A valine projecting from a helix, with serines and prolines nearby, marked the centre of the binding site on the target, a DNA-binding IclR family transcriptional regulator from Burkholderiales. The binder was a 74-residue miniprotein. All structures and outcomes described here were computed predictions, not experimental measurements.

Target sequence: MSASSDKALSAPIRKSCDLFRLLAGHVVLGLAPGEIAKGLDVSPSWVSVNLPALAAETGFVEQVPGTNRWRLGPALARIGITVATELNAARQNLDELSRRYATPL

Starting binder: GETEYLDDEDLFDDNQLFVYIEKVELDDDDDKEYYLVIYYNISEGKYYAFLVENDDDDAKALGKIEVDESVVPQ

A model of the two together, with the target as the first chain:
């Protein structure tokens, strides 16, 4: 009998990561709580406490204004934008270096 | 109002908007977290406060009471 767990992540961490992936398909309109519970296979109460808690603590999700729906929050989007911006800057620096060393001939 | 035993579907009513959450400290339980969560029910025009028990595997609503808007923290 195996002594090790079949999963590397704790349930709260796994469910949170799955939530971000689920909401990535619904960036503008978000999802209603029932849709989230079904998509994650979690209880309705899990959604009703953990979505607000994640929003308050991290800003990685947010309630769509005037609705009961949830979507990815701007704090998470800014992390992705930072990655893209930094990689683009690095590429531009390498291109400039290459041009400098290709001169003269 | 009076505390009600909750069906999980009460928390997923399309007529409820999230308003406020705070963690509640109960000194006697190492493995569970408790939250006060306030929702506004659009169809009833009322605020409800829920006490929610959250652990590593799941969450349960333990009670629901009607509250006045003035009780909601800013």
């Amino acid at each position: 009998m195996s002594a090790s767990s079949d999963k590397a992540l704790s349930a709260p961490i796994r469910k949170s990561c799955d939530l971000f992936r689920l909401l990535a398909g619904h960036v503008v309109l978000g999802l209603a709580p029932g849709e989230i519970a079904k998509g994650l296979d979690v209880s309705p109460s899990w959604v009703s406490v953990n979505l607000p808690a994640l929003a308050a603590e991290t800003g990685f999700v947010e309630q769509v204004p005037g609705t009961n729906r949830w979507r990815l929050g701007p704090a998470l989007a800014r992390i992705g934008i930072t990655v893209a911006t930094e990689l683009n800057a690095a590429r531009q620096n390498l291109d400039e270096l290459s041009r400098r060393y290709a001169t003269p001939l | 109002g009076e505390t009600e035993y909750l069906d999980d579907e009460d928390l997923f009513d399309d007529n409820q908007l999230f308003v406020y959450i705070e963690k509640v400290e109960l000194d006697d339980d190492d493995d569970k977290e408790y939250y006060l969560v306030i929702y506004y029910n659009i169809s009833e025009g009322k605020y409800y406060a829920f006490l929610v028990e959250n652990d590593d595997d799941d969450a349960k609503a333990l009670g629901k009471i009607e509250v006045d808007e003035s009780v909601v923290p800013q």

In the starting model, the binder's strands covered that valine, Val49, while its first helix lay against the target's Pro44 and Ser45. Each candidate carried mutations to the parent sequence, the best binder so far, and replaced it only if predicted to bind better.

## Candidate 1

With Asp14 to Leu, Tyr39 to His and Asp58 to Asn in place, the binder was predicted to bind worse. No reliable pose emerged. Tyr39 and Asp58 had hydrogen-bonded to the target's Ser48 backbone and Ser43, respectively, so disturbing those bonds may have contributed.

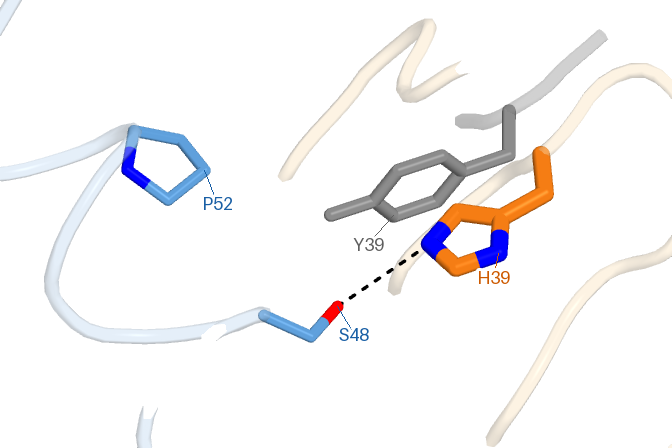
Tyr39 to His near target Ser48 and Pro52, with the old side chain gray, the new one orange and target residues blue. The close-ups each come from a single predicted structure, whose polar contacts are dashed; some don't hold up in repeat predictions, and the text doesn't count them.

## Candidate 2

For this binder, Leu6 to Phe, Phe12 to Leu and Asn54 to Gln helped predicted binding, and all were kept. On the helix, Leu12 retained the target's Pro33, Gly34 and Pro44 but gave up Ala37 and Val47, while neighbouring Leu11 gained Pro44. Gln54 preserved a hydrogen bond to target Asn50 but left Val49, and position 6 made no lasting contact. The smaller leucine may have let the helix settle, although its effect was not isolated.

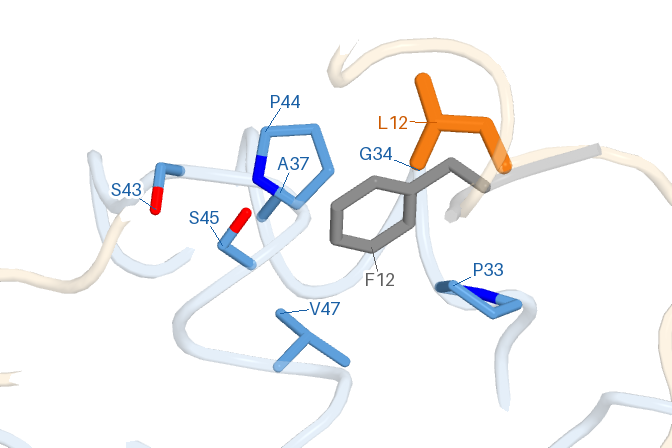
Phe12 to Leu among target Pro33, Gly34, Ala37, Pro44 and Val47.

## Candidate 3

As for Asp14 to Pro, the modelled binder held the target about as tightly as the parent sequence, which was retained. This loop position lost its hydrogen bond to target Asn68, suggesting that the bond was dispensable or that proline's rigidity compensated.

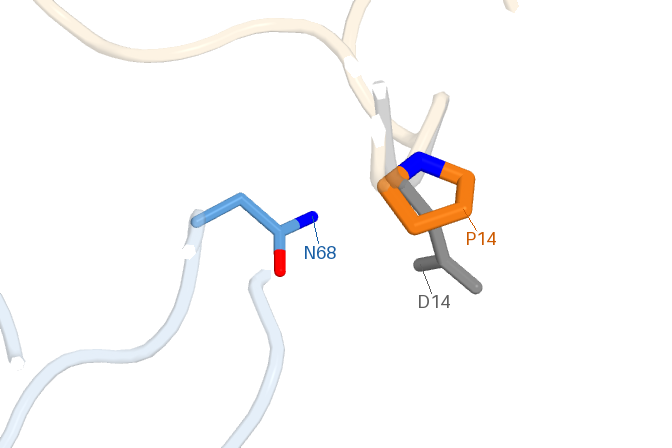
Asp14 to Pro beside target Asn68.

## Candidate 4

Tyr35 to Ile was predicted to be roughly neutral for binding and was not adopted. Either side chain reached target Val49 from the second strand, so an aromatic ring seemed unnecessary. The binder's Val37 also came against Val49, while its Asp58 lost a hydrogen bond to the backbone of target Ser43.

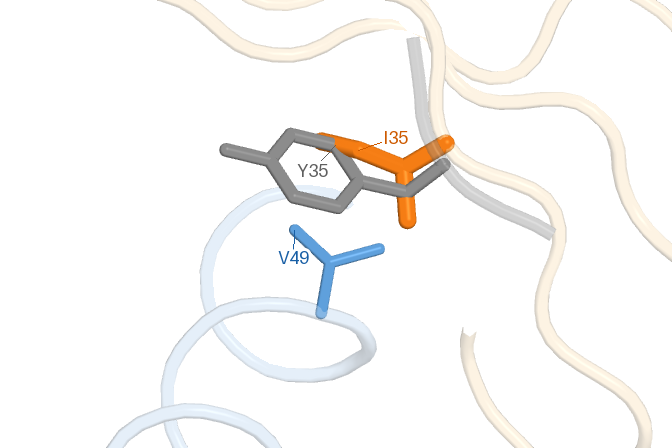
Tyr35 to Ile beside target Val49.

## Candidate 5

In simulations of the complex, the Asp8 to Asn variant was predicted to bind less favorably than the parent sequence. From the binder's helix, Asp8 had rested on target Pro44 and hydrogen-bonded to Ser45, whereas asparagine only grazed them. The bond between binder Asp14 and target Asn68 also disappeared. Because the two side chains are similar in size, charge probably mattered: a carboxylate suits the start of a helix, where Pro44 and Ser45 sat.

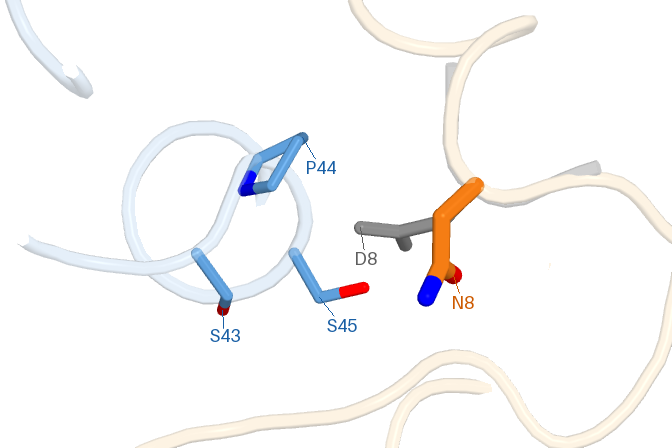
Asp8 to Asn near target Ser43, Pro44 and Ser45.

## Candidate 6

Under Ile21 to Leu, predicted binding improved, and the mutation was carried forward. This first-strand position added target Ala53 to its contacts with Val49 and Pro52, and binder Asp57 gained a salt bridge to target Lys15. Leucine branches farther from the backbone and may have fitted this nonpolar patch better. Reach alone was an unlikely explanation, since isoleucine met Ala53 in other models.

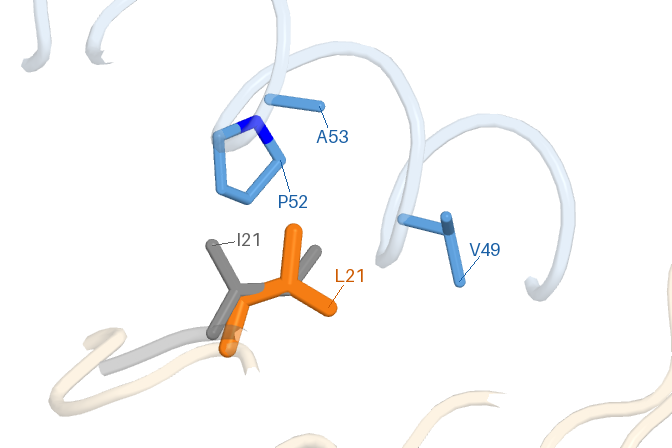
Ile21 to Leu against target Val49, Pro52 and Ala53.

## Candidate 7

With Leu17 to Asn, Tyr35 to Asn and Tyr39 to Trp in place, the binder was expected to bind far worse. Asn17 lost leucine's close fit against target Thr67, and the salt bridge to Lys15 vanished, although binder Gln16 gained a backbone hydrogen bond to Asn68. Asn35 and Trp39 still met target Val49 and Ser48, respectively. Placing polar amides against methyl groups may have been costly, as may tryptophan's bulk.

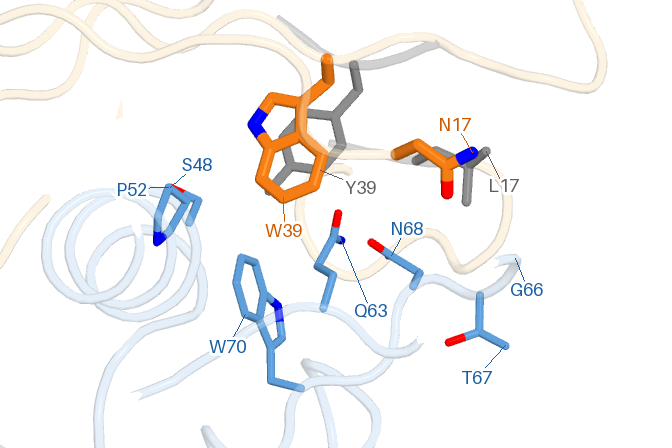
Leu17 to Asn and Tyr39 to Trp near target Ser48, Pro52, Thr67 and Asn68.

## Candidate 8

Together, Phe18 to Val, Tyr39 to Leu and Ala59 to Asn greatly hindered predicted binding. The binder could not be placed with confidence, leaving the cause uncertain. Previously, the two rings had covered target Pro52 and Ser48, and Ala59 had nestled against Ser45 and Trp46 with a backbone hydrogen bond to Ser43, perhaps leaving little room for asparagine.

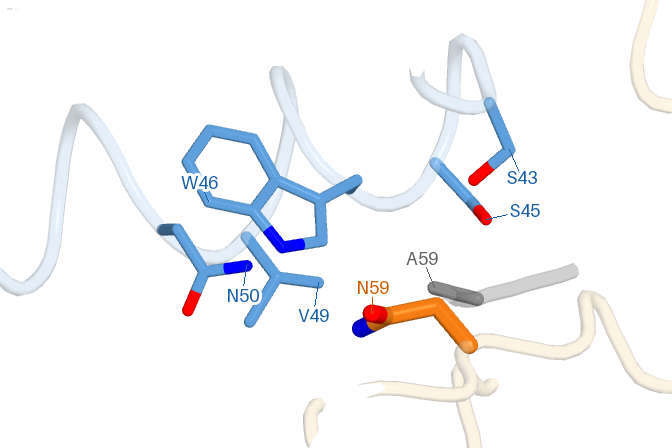
Ala59 to Asn near target Ser43, Ser45 and Trp46.

## Candidate 9

With Val52 to Ala, Asp56 to Ala and Asp57 to Ser, the modelled binder held the target more loosely. Ala52, on the third strand, scarcely reached target Val49, and Ser57 kept the backbone hydrogen bond to Lys15 but lacked the charge for a salt bridge. Position 56 remained peripheral. The binder's Leu11 and Tyr39 also lost packing, so reduced burial and lost charge could both have contributed.

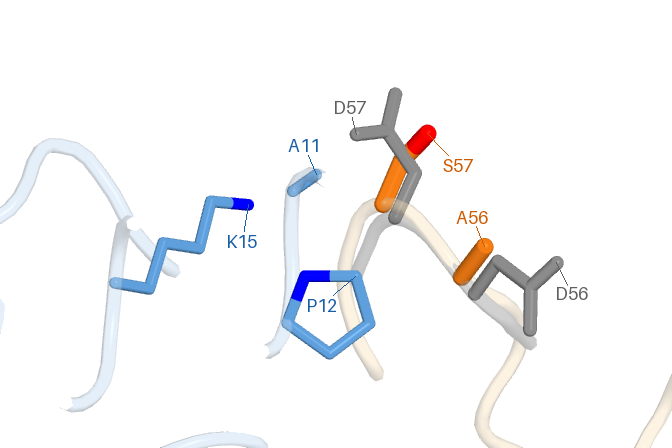
Asp57 to Ser and Asp56 to Ala near target Ala11, Pro12 and Lys15.

## Candidate 10

Leu12 to Asn, Leu21 to Val and Tyr35 to Phe were predicted to be jointly very detrimental. Asn12 left the target's Pro33, Gly34 and Pro44, and the shorter Val21 only skimmed Val49, Pro52 and Ala53. Phe35 stayed against Val49, making the two uncovered nonpolar patches the likelier cause.

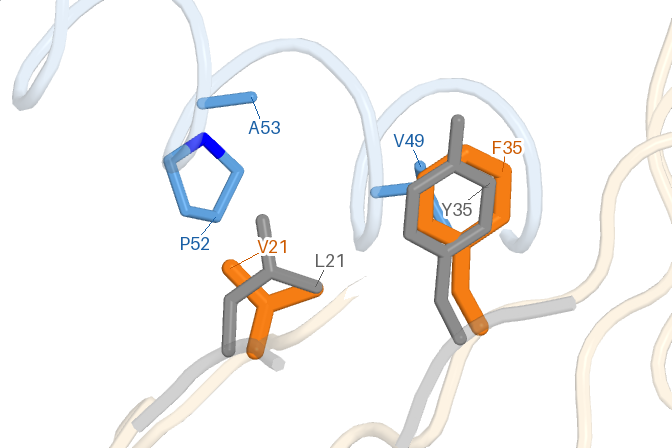
Leu21 to Val and Tyr35 to Phe beside target Val49, Pro52 and Ala53.

## Candidate 11

In simulations, the variant combining Leu12 to Phe, Leu21 to Ile and Ala61 to Val was predicted to bind far less favorably. Of the restored starting residues, Phe12 met only target Pro44, while Ile21 kept leucine's partners. Val61 lost the fourth strand's backbone hydrogen bond to target Ser45, possibly because its branched side chain prevented close approach. Binder Leu11 also left Pro44, and the salt bridge to Lys15 broke.

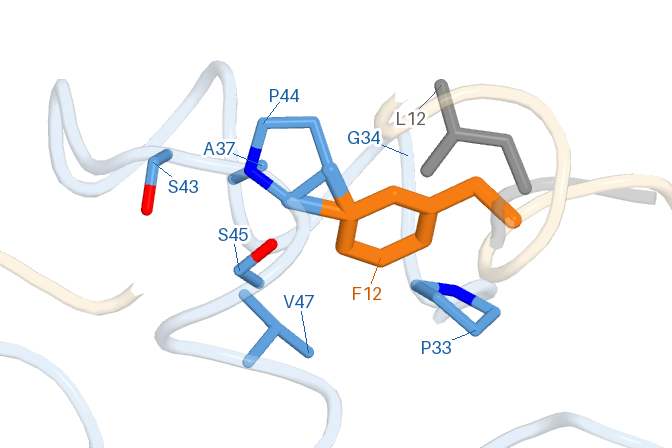
Leu12 to Phe among target Pro33, Gly34, Ala37 and Pro44.

## Candidate 12

Under Asp14 to Pro, Phe18 to Pro and Val52 to Ile, computed binding improved, giving a new parent sequence. The larger Ile52 spanned target Ser45 as well as Val49, and position 18 exchanged Pro52 for Gln63. Pro14 again gave up the bond to Asn68, and binder Tyr39 lost its packing against Ser48. Since Pro14 alone had been neutral, the gain plausibly arose at position 18, position 52 or both.

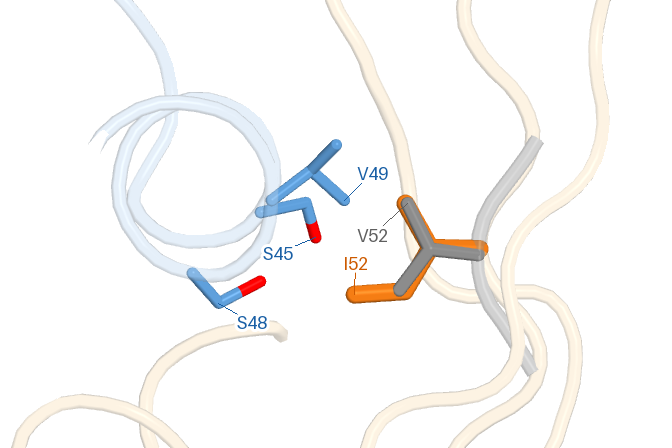
Val52 to Ile beside target Ser45, Ser48 and Val49.

## Candidate 13

With Leu12 to Val and Ala61 to Gln in place, the binder was predicted to bind far worse. No dependable pose was obtained. Valine, shorter and less suited to helices, may have failed to cover target Pro33 and Pro44, while glutamine may have crowded the backbone hydrogen bond to Ser45.

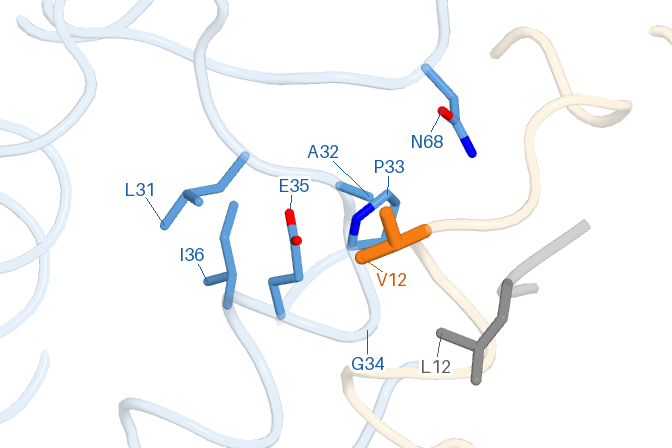
Leu12 to Val, laid onto the earlier design's pose, near target Pro33, Gly34 and Asn68.

## Candidate 14

For this binder, Asp57 to Tyr, Asp58 to Val and Lys60 to Thr hindered predicted binding. Tyr57 lay against target Ala11, Pro12 and Lys15 but lost the salt bridge and backbone hydrogen bond to the lysine. Val58 abandoned target Val42 and Ser43, and position 60 stayed marginal. At target Ser48, binder Tyr39 gained a hydrogen bond while Leu11 lost contact. New packing apparently could not replace the acidic loop's polar interactions.

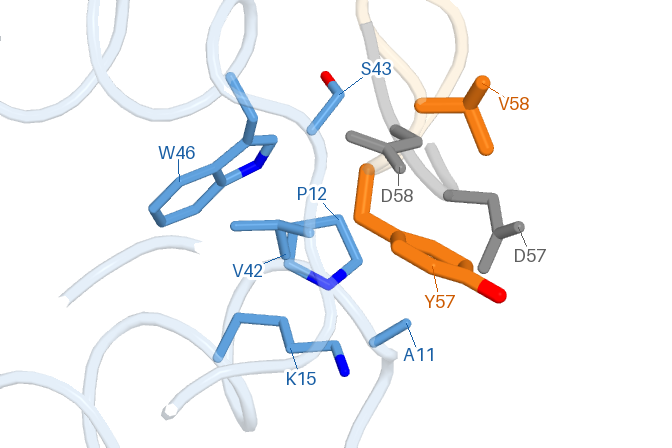
Asp57 to Tyr and Asp58 to Val near target Pro12, Lys15, Val42 and Ser43.

## Candidate 15

Pro14 to Thr with Val37 to Tyr was expected to be strongly detrimental to binding. Position 14 still only brushed target Asn68. Tyr37, on the second strand, pressed against Ser48 where valine had hardly reached, while binder Leu11 and Asp58 lost packing with Ser48 and Val42, respectively. The ring may have wedged the surfaces apart, though removing the proline could also have mattered.

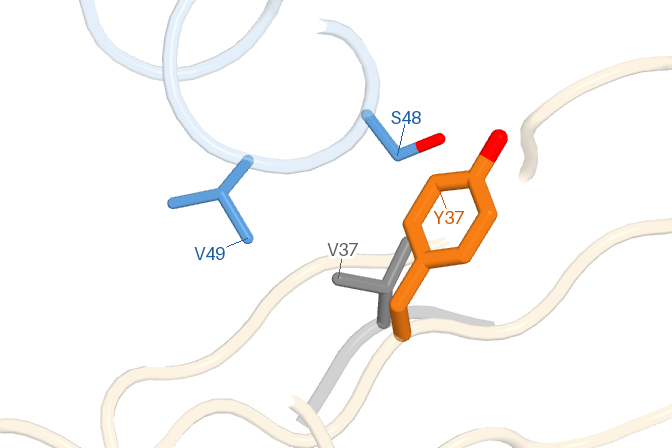
Val37 to Tyr beside target Ser48 and Val49.

## Candidate 16

With Glu9 to Asp and Leu17 to Ile, the modelled binder held the target more tightly, and both mutations were kept. Position 9 had no stable contact, and Ile17 retained target Thr67 while leaving Asn68. Binder Pro18 gained a backbone hydrogen bond to Gln63 and Tyr39 a hydrogen bond to Ser48, although Asp8 lost its bond to Ser45 and Leu11 its contact with Ser48. Isoleucine's preference for strands may have helped align this segment.

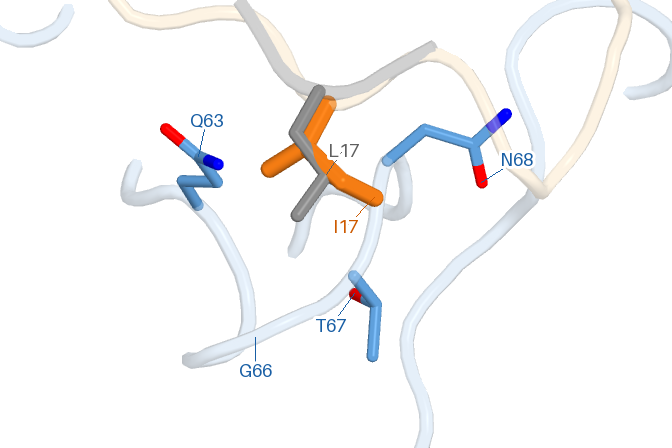
Leu17 to Ile near target Gln63, Gly66, Thr67 and Asn68.

## The resulting interface

Candidate 16 was the best design, predicted to bind far better than the starting binder. It had acquired Phe6, Asp9, Leu12, Pro14, Ile17, Pro18, Leu21, Ile52 and Gln54.

Final binder: GETEYFDDDDLLDPNQIPVYLEKVELDDDDDKEYYLVIYYNISEGKYYAFLIEQDDDDAKALGKIEVDESVVPQ

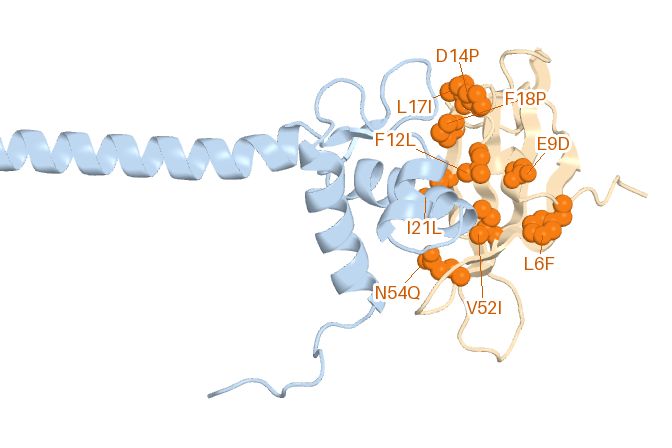
The final complex, with the target pale blue, the binder pale orange and side chains differing from the start as orange spheres.

The predictions favored medium-sized aliphatic side chains over the target's nonpolar patches: Leu21 on Val49, Pro52 and Ala53, Ile52 on Val49, Leu12 on Pro33 and Pro44, and Ile17 on Thr67, with Pro18 alongside at Gln63. Of these, only Leu21 was tested alone. Binder position 35 accepted tyrosine or isoleucine.

Around this core, the models favored acidic binder residues, with Asp8 near target Pro44 and Ser45, Asp57 near Lys15 and Asp58 at Ser43. Binder Tyr39 and Gln54 supplied hydrogen bonds to Ser48 and Asn50, and the small Ala59 and Ala61 made backbone bonds to Ser43 and Ser45. Largely on the evidence of combined mutations, the predictions argued against shortening the core side chains or making them polar, neutralizing those aspartates, replacing Tyr39, or adding bulk at binder positions 37, 59 and 61.